# Mutating a helical minibinder against a fungal peptidylprolyl isomerase

The starting design was an 87-residue minibinder with three helices, and it had no confidently modelled position on its target. That target was a peptidylprolyl isomerase from Agaricomycetes incertae sedis, or possibly a single domain of it.

Target sequence: MGVTIESLANGDGKTFPRKGDTVTIHYVGTLLDGKKFDSSRDRNDPFKTVIGVGKVIKGWDEGVPQLSLGQKAILTATPDYAYGSRGFPPVIPPNSTLKFEVELLKIE

Starting design: MYTKEEKEELKKEFKKELKKEAFKLLKKEKGFSEEEAKEIFEEFMEEYKEIIEAFYEEEEPSGFNFARGIQLSLILKLAKKKLKEKQ

Here is the predicted structure of the unmutated complex.
């Protein structure tokens, strides 16, 4: 599987995002060496997106629906589930595995 | 799957949102004037326009939202450089 999930704090265990739901998420994104490339927490601006419909990287579209409301987890996405061989220079190198510490704040 | 027209509309929406969020961040969080924020944003666009255009041409819209976060981080990096140059 191109994304793995390590739970850090339980959610409600009952409410899971479905394809087409809008989710609100705080995240911290790091490279495998721990270098932060982005953080919604640093901007005080939770990220909102429709999930499961190709508006975010595949690692999130497949990983976030597995989280329940309130859950905190680390998603680790292989390059094919993130930005692949191209990356996003100069911030994300080619063939980068990315880690996202996410907190699922809201499902609409 | 997005049509060509849908992809172009999403690109316009993401570019518009980037500018709005960048000005909010630079003015409210970092204390730049409107004119300073405009200068920083324009310099970011000039410095990264080739990378940004290539990204939008090559990527599916699924990557556009995180591209916004990455671009905001680059804008903050440029803002920090500008503050050092004023000293």
């Amino acid at each position: 599987m191109g994304v793995t999930i390590e739970s850090l704090a339980n959610g409600d265990g009952k409410t899971f995002p479905r394809k087409g739901d809008t989710v609100t998420i705080h995240y911290v994104g790091t490279l495998l060496d721990g270098k932060k490339f982005d953080s919604s927490r640093d901007r005080n601006d939770p990220f909102k997106t429709v999930i499961g419909v190709g508006k975010v990287i595949k690692g999130w579209d497949e990983g976030v629906p597995q989280l329940s409301l309130g859950q905190k987890a680390i998603l680790t996405a292989t390059p094919d589930y993130a930005y692949g061989s191209r990356g996003f220079p100069p911030v994300i190198p080619p063939n980068s595995t990315l880690k996202f510490e996410v907190e699922l704040l809201k499902i609409e | 799957m997005y049509t060509k027209e849908e992809k172009e509309e999403l690109k316009k929406e993401f570019k518009k949102e980037l500018k709005k969020e960048a000005f909010k961040l630079l003015k409210k969080e970092k204390g730049f004037s409107e004119e300073e924020a405009k200068e920083i944003f324009e310099e970011f666009m000039e410095e990264y326009k080739e990378i940004i255009e290539a990204f939008y041409e090559e990527e599916e819209p699924s990557g556009f939202n995180f591209a916004r976060g990455i671009q905001l981080s680059l804008i903050l990096k440029l803002a920090k450089k500008k503050l050092k140059e004023k000293q």

All structures and binding outcomes described here were predicted in silico, and none was measured. At each step, a script introduced one or more mutations into the binder, and the variant was compared with the running best.

## 1. Gly63→Met

Gly63→Met was predicted to be an improvement, and it became the running best. With glycine at this position in the third helix, the binder had lacked a reliable placement. With methionine it acquired one, the new side chain resting against Val56 in a target loop. Glycine offers no side chain to bury and tends to destabilize helices, so methionine may have supplied both a hydrophobic anchor and a firmer helix.

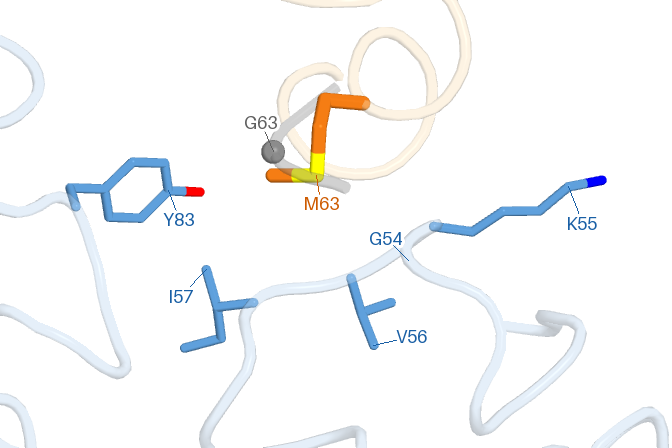
Gly63→Met with target residues including Lys55, Val56 and Ile57, the old side chain in gray, the new one in orange and the target's residues in blue. Dashes in these pictures mark polar contacts in a single prediction; the text follows the consensus of the predictions, so the two can differ.

## 2. Gly69→Ala

For Gly69→Ala, the prediction was a severe impairment, and the mutation was discarded. Gly69, in the third helix, had hydrogen-bonded through its backbone to the target's Arg43, whereas the alanine variant could not be placed with confidence. Alanine retains the same backbone groups, so the likely difficulty was steric: the helix may have approached the target too closely to admit even a methyl group.

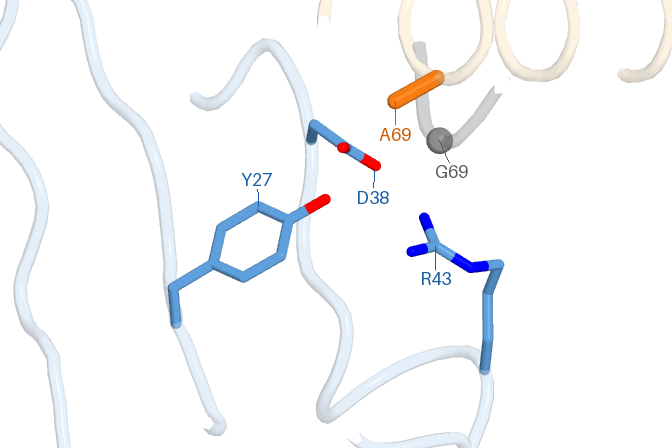
Gly69→Ala with the target's Tyr27, Asp38 and Arg43.

## 3. Phe55→Ile

Modelling Phe55→Ile suggested poorer binding, so phenylalanine was retained. From the second helix, its ring had lain against Phe88 in a target loop, and with isoleucine the binding pose became uncertain. Both residues are hydrophobic, which suggested that shape mattered. A shorter, branched side chain probably could not reproduce the broad contact between aromatic rings.

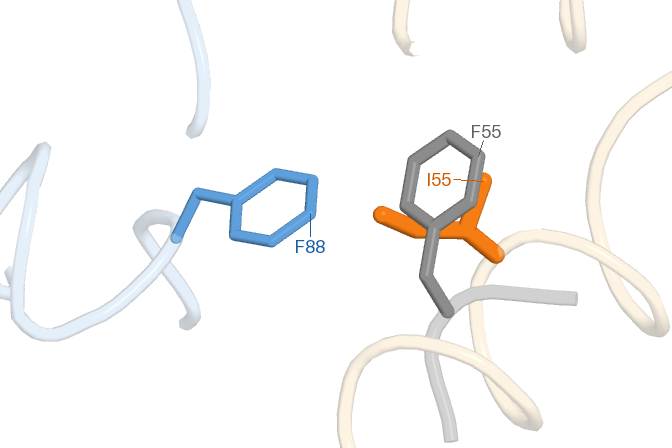
Phe55→Ile with the target's Phe88.

## 4. Leu25→Glu + Gly69→Met + Leu72→Gln

With Leu25→Glu + Gly69→Met + Leu72→Gln, the binder was expected to bind far less strongly, and the set was rejected. All three original residues had met the target's Arg43: Leu25 from the first helix and Leu72 from the third by packing, and Gly69 through its backbone. No dependable pose survived.

An arginine has a hydrocarbon stem against which leucines can pack, and polar replacements may have suited it poorly. However, alanine alone at position 69 had already been enough to unsettle the complex, so the larger methionine could have accounted for the whole result.

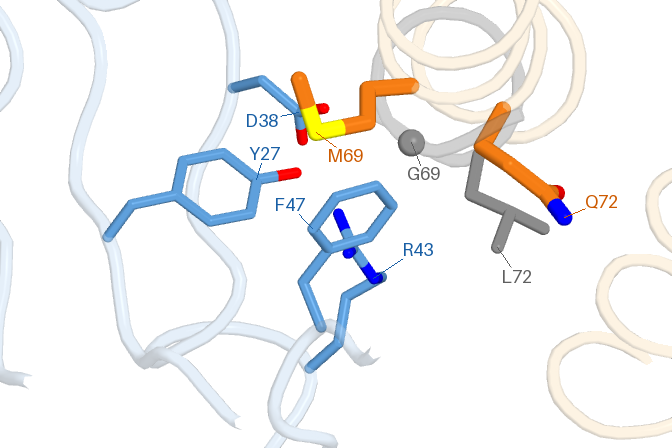
Gly69→Met + Leu72→Gln with the target's Tyr27, Asp38, Arg43 and Phe47.

## 5. Ile51→Asn

Tighter binding was computed for Ile51→Asn, which was carried forward. This second-helix position touched the target's Pro89 both before and after the mutation, so its own contacts did not explain the gain. Elsewhere, the binder's Ser62 came to rest on the target's Lys55, and the binder's Met63 reached the target's Ile57. The smaller, polar residue may have allowed the binder to settle a little differently.

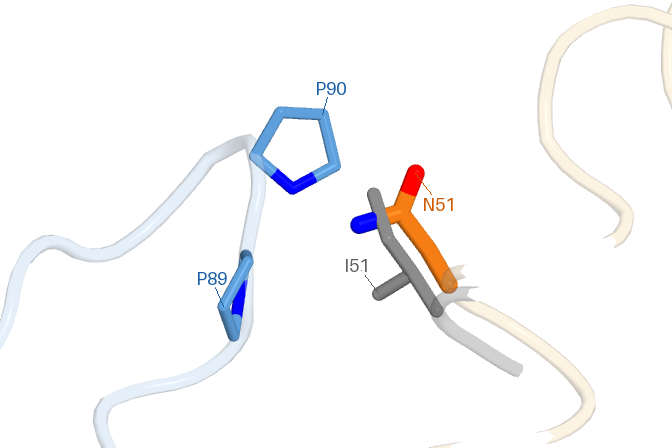
Ile51→Asn with the target's Pro89 and Pro90.

## 6. Lys28→Arg + Phe55→Tyr

In the case of Lys28→Arg + Phe55→Tyr, predicted binding improved, and both mutations were kept. Position 28, in the first helix, made no persistent contact with the target as either lysine or arginine. Tyr55 preserved the packing against the target's Phe88 and also reached the target's Tyr83. Keeping the ring while extending it by a hydroxyl group was the more visible explanation, although the two mutations were not tested separately.

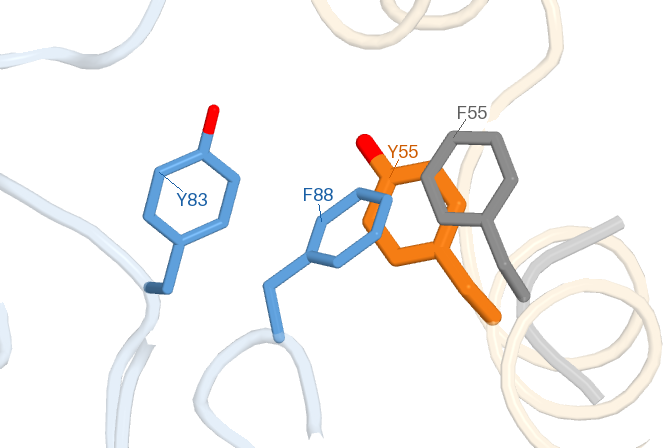
Phe55→Tyr with the target's Tyr83 and Phe88.

## 7. Ala67→Gln + Ile70→Ser

Ala67→Gln + Ile70→Ser was, by prediction, a major setback and was not adopted. Both positions lay in the third helix. Ala67 had touched the target's Phe88, while Ile70 had nestled among the target's Phe37, Asp38, Tyr83 and Phe88 and formed a backbone hydrogen bond to Asp38. The variant had no well-defined position on the target. A small, polar serine would fill this largely aromatic pocket poorly, though glutamine at position 67 may also have contributed.

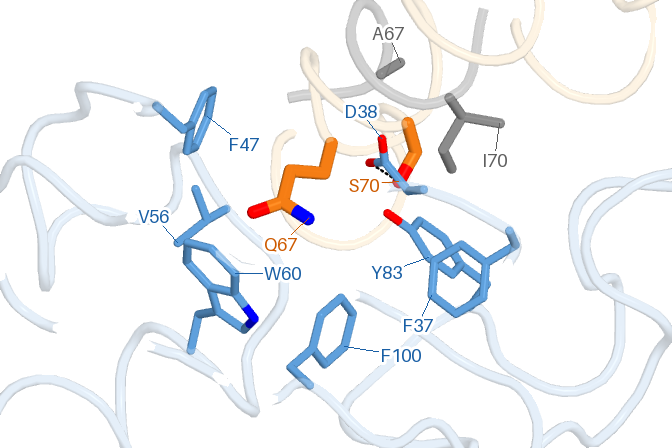
Ala67→Gln + Ile70→Ser with target residues including Phe37, Asp38, Trp60 and Tyr83.

## 8. Leu74→Met

For Leu74→Met, the calculation indicated a probable improvement, and the variant became the running best. Leu74, in the third helix, had packed against the target's Val91. Methionine maintained that contact and extended to the neighbouring Pro90. Its longer, unbranched side chain was presumably better able to follow the nonpolar surface of this target loop.

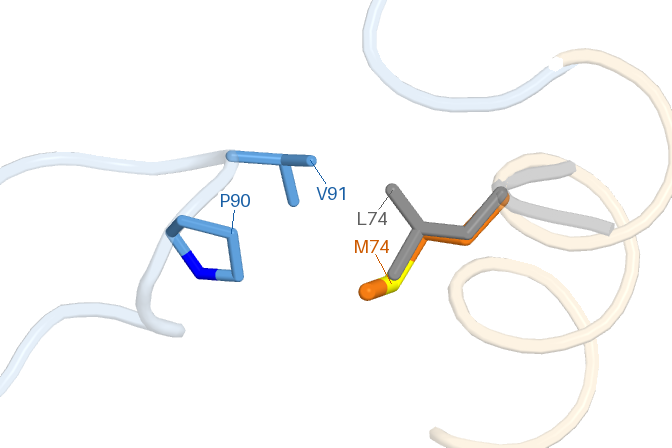
Leu74→Met with the target's Pro90 and Val91.

## 9. Gln71→Met

Evaluation of Gln71→Met pointed to much poorer predicted binding, and glutamine stayed. Gln71, in the third helix, had lain against the target's Phe88, but the methionine variant yielded no trustworthy pose. The contacts did not explain this, since methionine would ordinarily suit an aromatic neighbour. The amide may have been needed at a partly exposed position, or to support the binder's own structure.

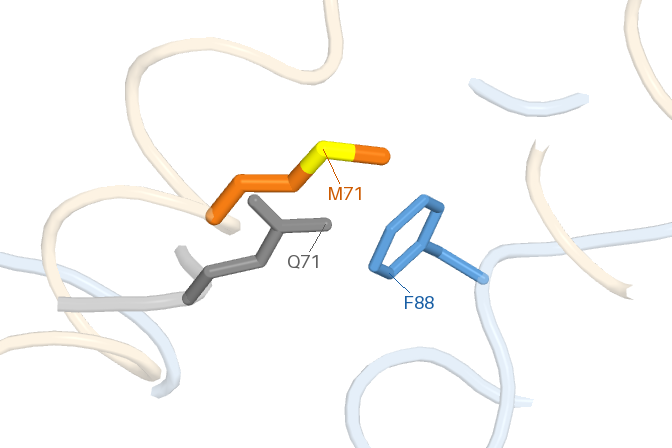
Gln71→Met with the target's Phe88.

## 10. Ala54→Glu + Ile70→Trp + Gln71→Met

Carrying Ala54→Glu + Ile70→Trp + Gln71→Met, the binder was predicted to bind much less strongly, and the running best was unchanged. Ala54, in the second helix, had made no regular contact with the target. Ile70 had occupied the aromatic pocket and Gln71 had adjoined the target's Phe88, an arrangement that could no longer be modelled confidently. Tryptophan may have been too bulky for the pocket, but Gln71→Met had been severely damaging alone, so neither accompanying mutation could be judged.

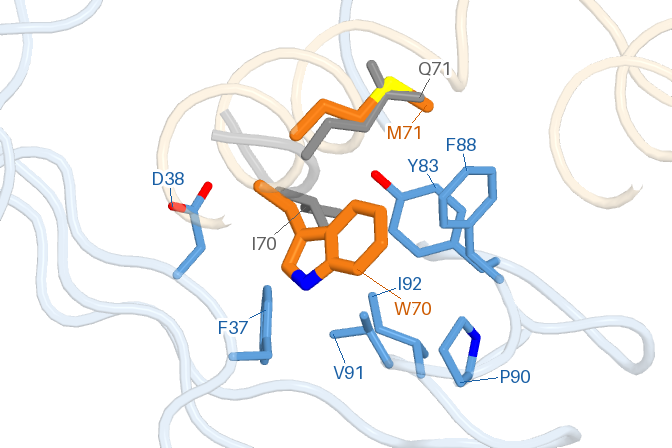
Ile70→Trp + Gln71→Met with target residues including Phe37, Tyr83, Phe88 and Val91.

## 11. Asn51→Phe + Ile70→Met + Gln71→Ser

Markedly weaker binding was computed for Asn51→Phe + Ile70→Met + Gln71→Ser, and the set was dropped. The variant nevertheless retained a pose. Phe51 spread from the target's Pro89 to Phe88, Pro90 and Val91. Met70 kept most of the isoleucine's partners and its backbone hydrogen bond, but exchanged the target's Tyr83 for Val91 and Ile92. Ser71 lost touch with the target's Phe88.

Further away, the binder's Met63 left the target's Lys55 and Val56, and the binder's Lys30 lost a hydrogen bond to the backbone of the target's Asp42. The binder may have shifted toward the proline-bearing loop at the expense of its other anchors, although no single mutation could be blamed.

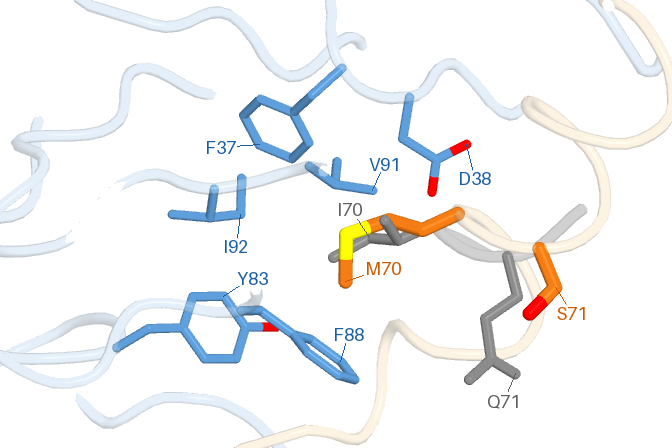
Ile70→Met + Gln71→Ser with target residues including Tyr83, Phe88, Val91 and Ile92.

## 12. Glu21→Arg + Asn65→Glu + Ala67→Asp

As for Glu21→Arg + Asn65→Glu + Ala67→Asp, modelled binding strengthened, and all three were carried forward. In the first helix, Glu21 had placed a negative charge near the target's Asp45; arginine removed that pairing while only grazing Asp45. In the third helix, Asn65 had brushed the target's Phe47, whereas Glu65 formed a salt bridge with the target's Lys55. Asp67 retained the alanine's contact with the target's Phe88, and both packed against and hydrogen-bonded to the target's Tyr83.

These gains apparently outweighed some losses. The binder's Glu58 and Phe66 stopped packing against the target's Arg86 and Tyr83, respectively, and the binder's Ser73 lost its hydrogen bond to the backbone of the target's Ser39. Better polar complementarity was a reasonable inference for the set as a whole.

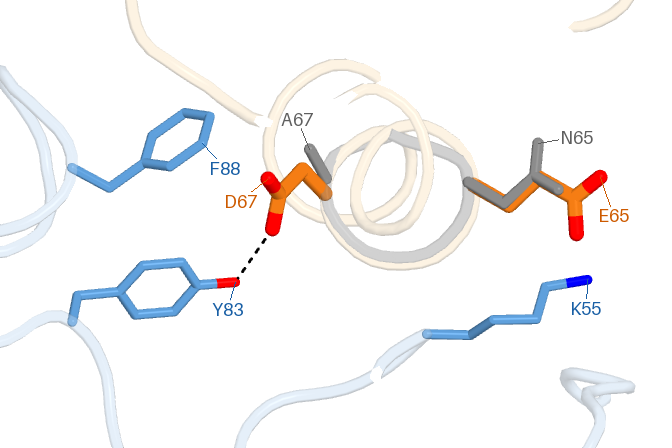
Asn65→Glu + Ala67→Asp with the target's Lys55, Tyr83 and Phe88.

## 13. Ala22→Gly + Ser62→Asp

Ala22→Gly + Ser62→Asp was likely a large setback for predicted binding and was set aside. Position 22, in the first helix, had no lasting target contact in either form. Ser62, in the third helix, had hydrogen-bonded to the backbone of the target's Gly54, while aspartate found no stable partner. The binder's Arg21 gained a salt bridge with the target's Asp45 but also approached the like-charged Arg43, and the binder's Lys30 lost its bond to the backbone of the target's Asp42. Glycine may have loosened the first helix, though its effect could not be separated from that of the aspartate.

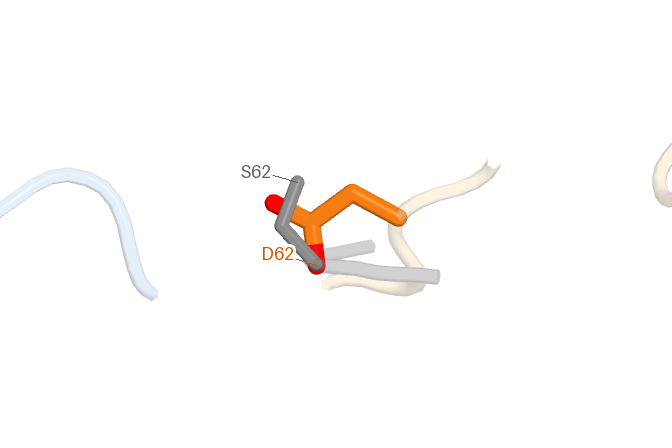
Ser62→Asp, with the old binder laid onto the new pose and no target residue near enough to be drawn.

## 14. Arg21→Ile + Leu25→Glu + Glu58→Ser

For Arg21→Ile + Leu25→Glu + Glu58→Ser, the prediction was a pronounced impairment, and none was retained. Arg21 and the second-helix residue Glu58 had only skimmed the target's Asp45 and Arg86, respectively, whereas Leu25 had packed against the target's Arg43. The variant could not be positioned reliably. Loss of the leucine was the likeliest cause, as it had made the firmest contact. Leu25→Glu had also featured in step 4, but it was never tested alone.

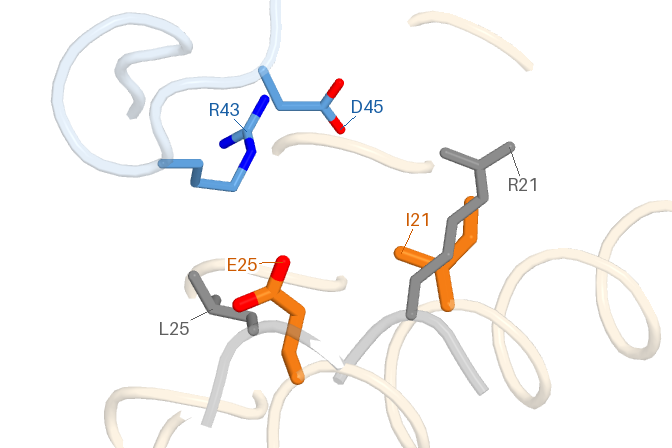
Arg21→Ile + Leu25→Glu with the target's Arg43 and Asp45.

## 15. Glu58→Tyr

Modelling Glu58→Tyr suggested essentially unchanged binding, so the running best kept its glutamate. Tyrosine turned a marginal contact with the target's Arg86 into definite packing. Aromatic rings often pair well with arginine, but here any benefit may have been offset by the loss of a complementary charge.

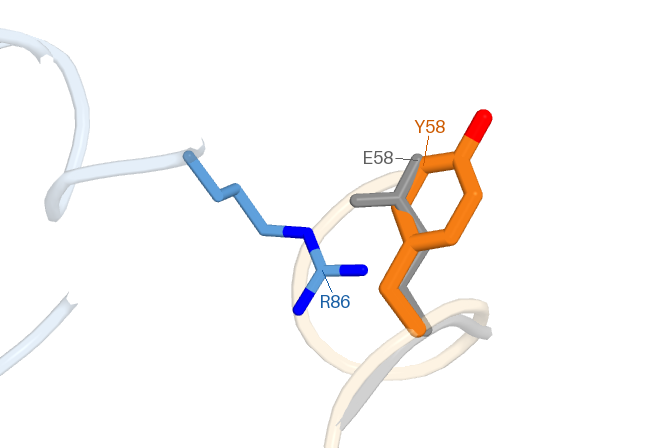
Glu58→Tyr with the target's Arg86.

## 16. Tyr48→Gln + Glu59→Val + Ser62→Asp

With Tyr48→Gln + Glu59→Val + Ser62→Asp, the binder was expected to bind more strongly, and the variant became the running best. Gln48, in the second helix, packed against the target's Pro90 as tyrosine had. At position 59, in the following loop, a salt bridge with the target's Arg86 gave way to packing against the same residue. Asp62 gave up the serine's hydrogen bond and lay only lightly against the target's Gly54 and Lys55.

These contacts offered no clear reason for the gain. They did show that the serine's bond was dispensable in this setting, which shifted suspicion in step 13 toward Ala22→Gly.

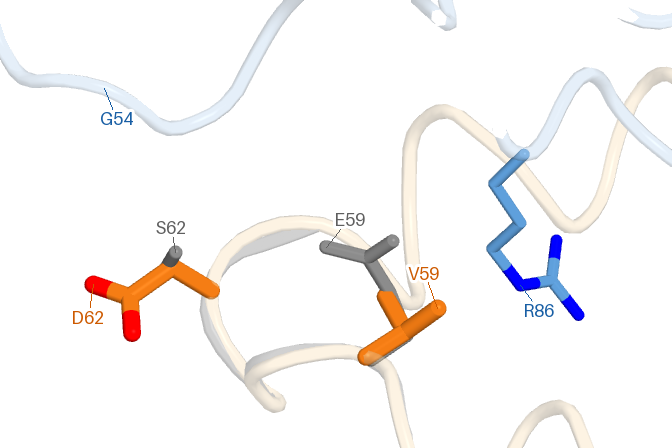
Glu59→Val + Ser62→Asp with the target's Gly54 and Arg86.

## 17. Tyr55→Ala

Weaker binding was computed for Tyr55→Ala, and tyrosine was retained. By this stage the ring lay against the target's Arg86 and Phe88, whereas alanine scarcely reached Arg86 and left Phe88 altogether. The binder's Met63 gained contact with the target's Tyr83, but the salt bridges from the binder's Glu58 and Glu65 to the target's Arg86 and Lys55 were both lost. Together with step 3, this suggested that an aromatic ring at position 55 helped to hold the wider interface in place.

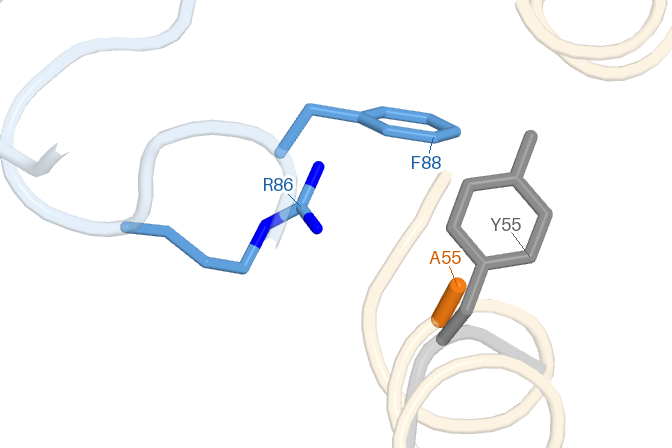
Tyr55→Ala with the target's Arg86 and Phe88.

## The final design and the target's preferences

The best design overall was that of step 16, which had a confidently modelled interface and was predicted to bind far better than the starting design. It carried Glu21→Arg + Lys28→Arg + Tyr48→Gln + Ile51→Asn + Phe55→Tyr + Glu59→Val + Ser62→Asp + Gly63→Met + Asn65→Glu + Ala67→Asp + Leu74→Met.

Final design: MYTKEEKEELKKEFKKELKKRAFKLLKREKGFSEEEAKEIFEEFMEEQKENIEAYYEEVEPDMFEFDRGIQLSMILKLAKKKLKEKQ

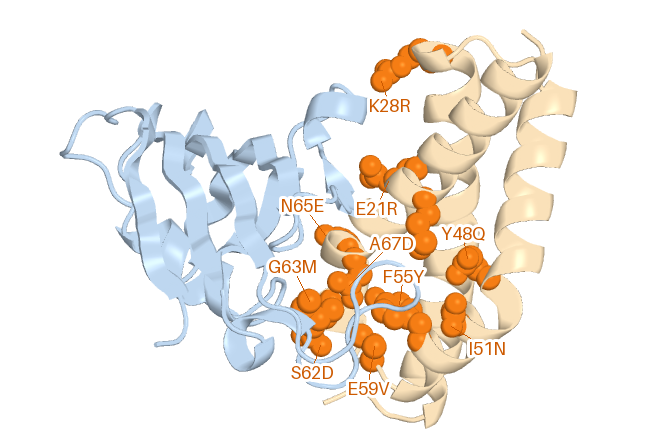
The final complex, with the target in pale blue, the binder in pale orange and the side chains that differ from the start as orange spheres.

The predictions favored a third helix that presented hydrophobic side chains to the target's aromatic and aliphatic surfaces. The binder's Met63 covered the target's Val56 and Ile57, Ile70 sat among Phe37, Tyr83 and Phe88, and Met74 lay on Pro90 and Val91. The binder's Phe66, although never mutated, packed against the target's Phe47, Val56, Ile57, Trp60 and Phe100. Beside the target's Arg43, the modelled interface called for glycine at binder position 69, accompanied by Leu25 and Leu72, with Ser73 hydrogen-bonding to the target's Asp38, Ser39 and Arg43.

Around the target's Phe88 and Pro89, the predictions favored an aromatic ring at binder position 55, glutamine at 71 and asparagine over isoleucine at 51. Acidic residues appeared to suit the polar sites, with the binder's Glu58, Glu65 and Asp67 pairing with the target's Arg86, Lys55 and Tyr83, respectively, although tyrosine had done about as well at 58.

The clearest changes to avoid were adding a side chain at position 69, removing the ring at 55 and placing methionine at 71. Replacing Ile70 or Leu25, or introducing glycine at 22, was also disfavored, but only on the evidence of combined mutations.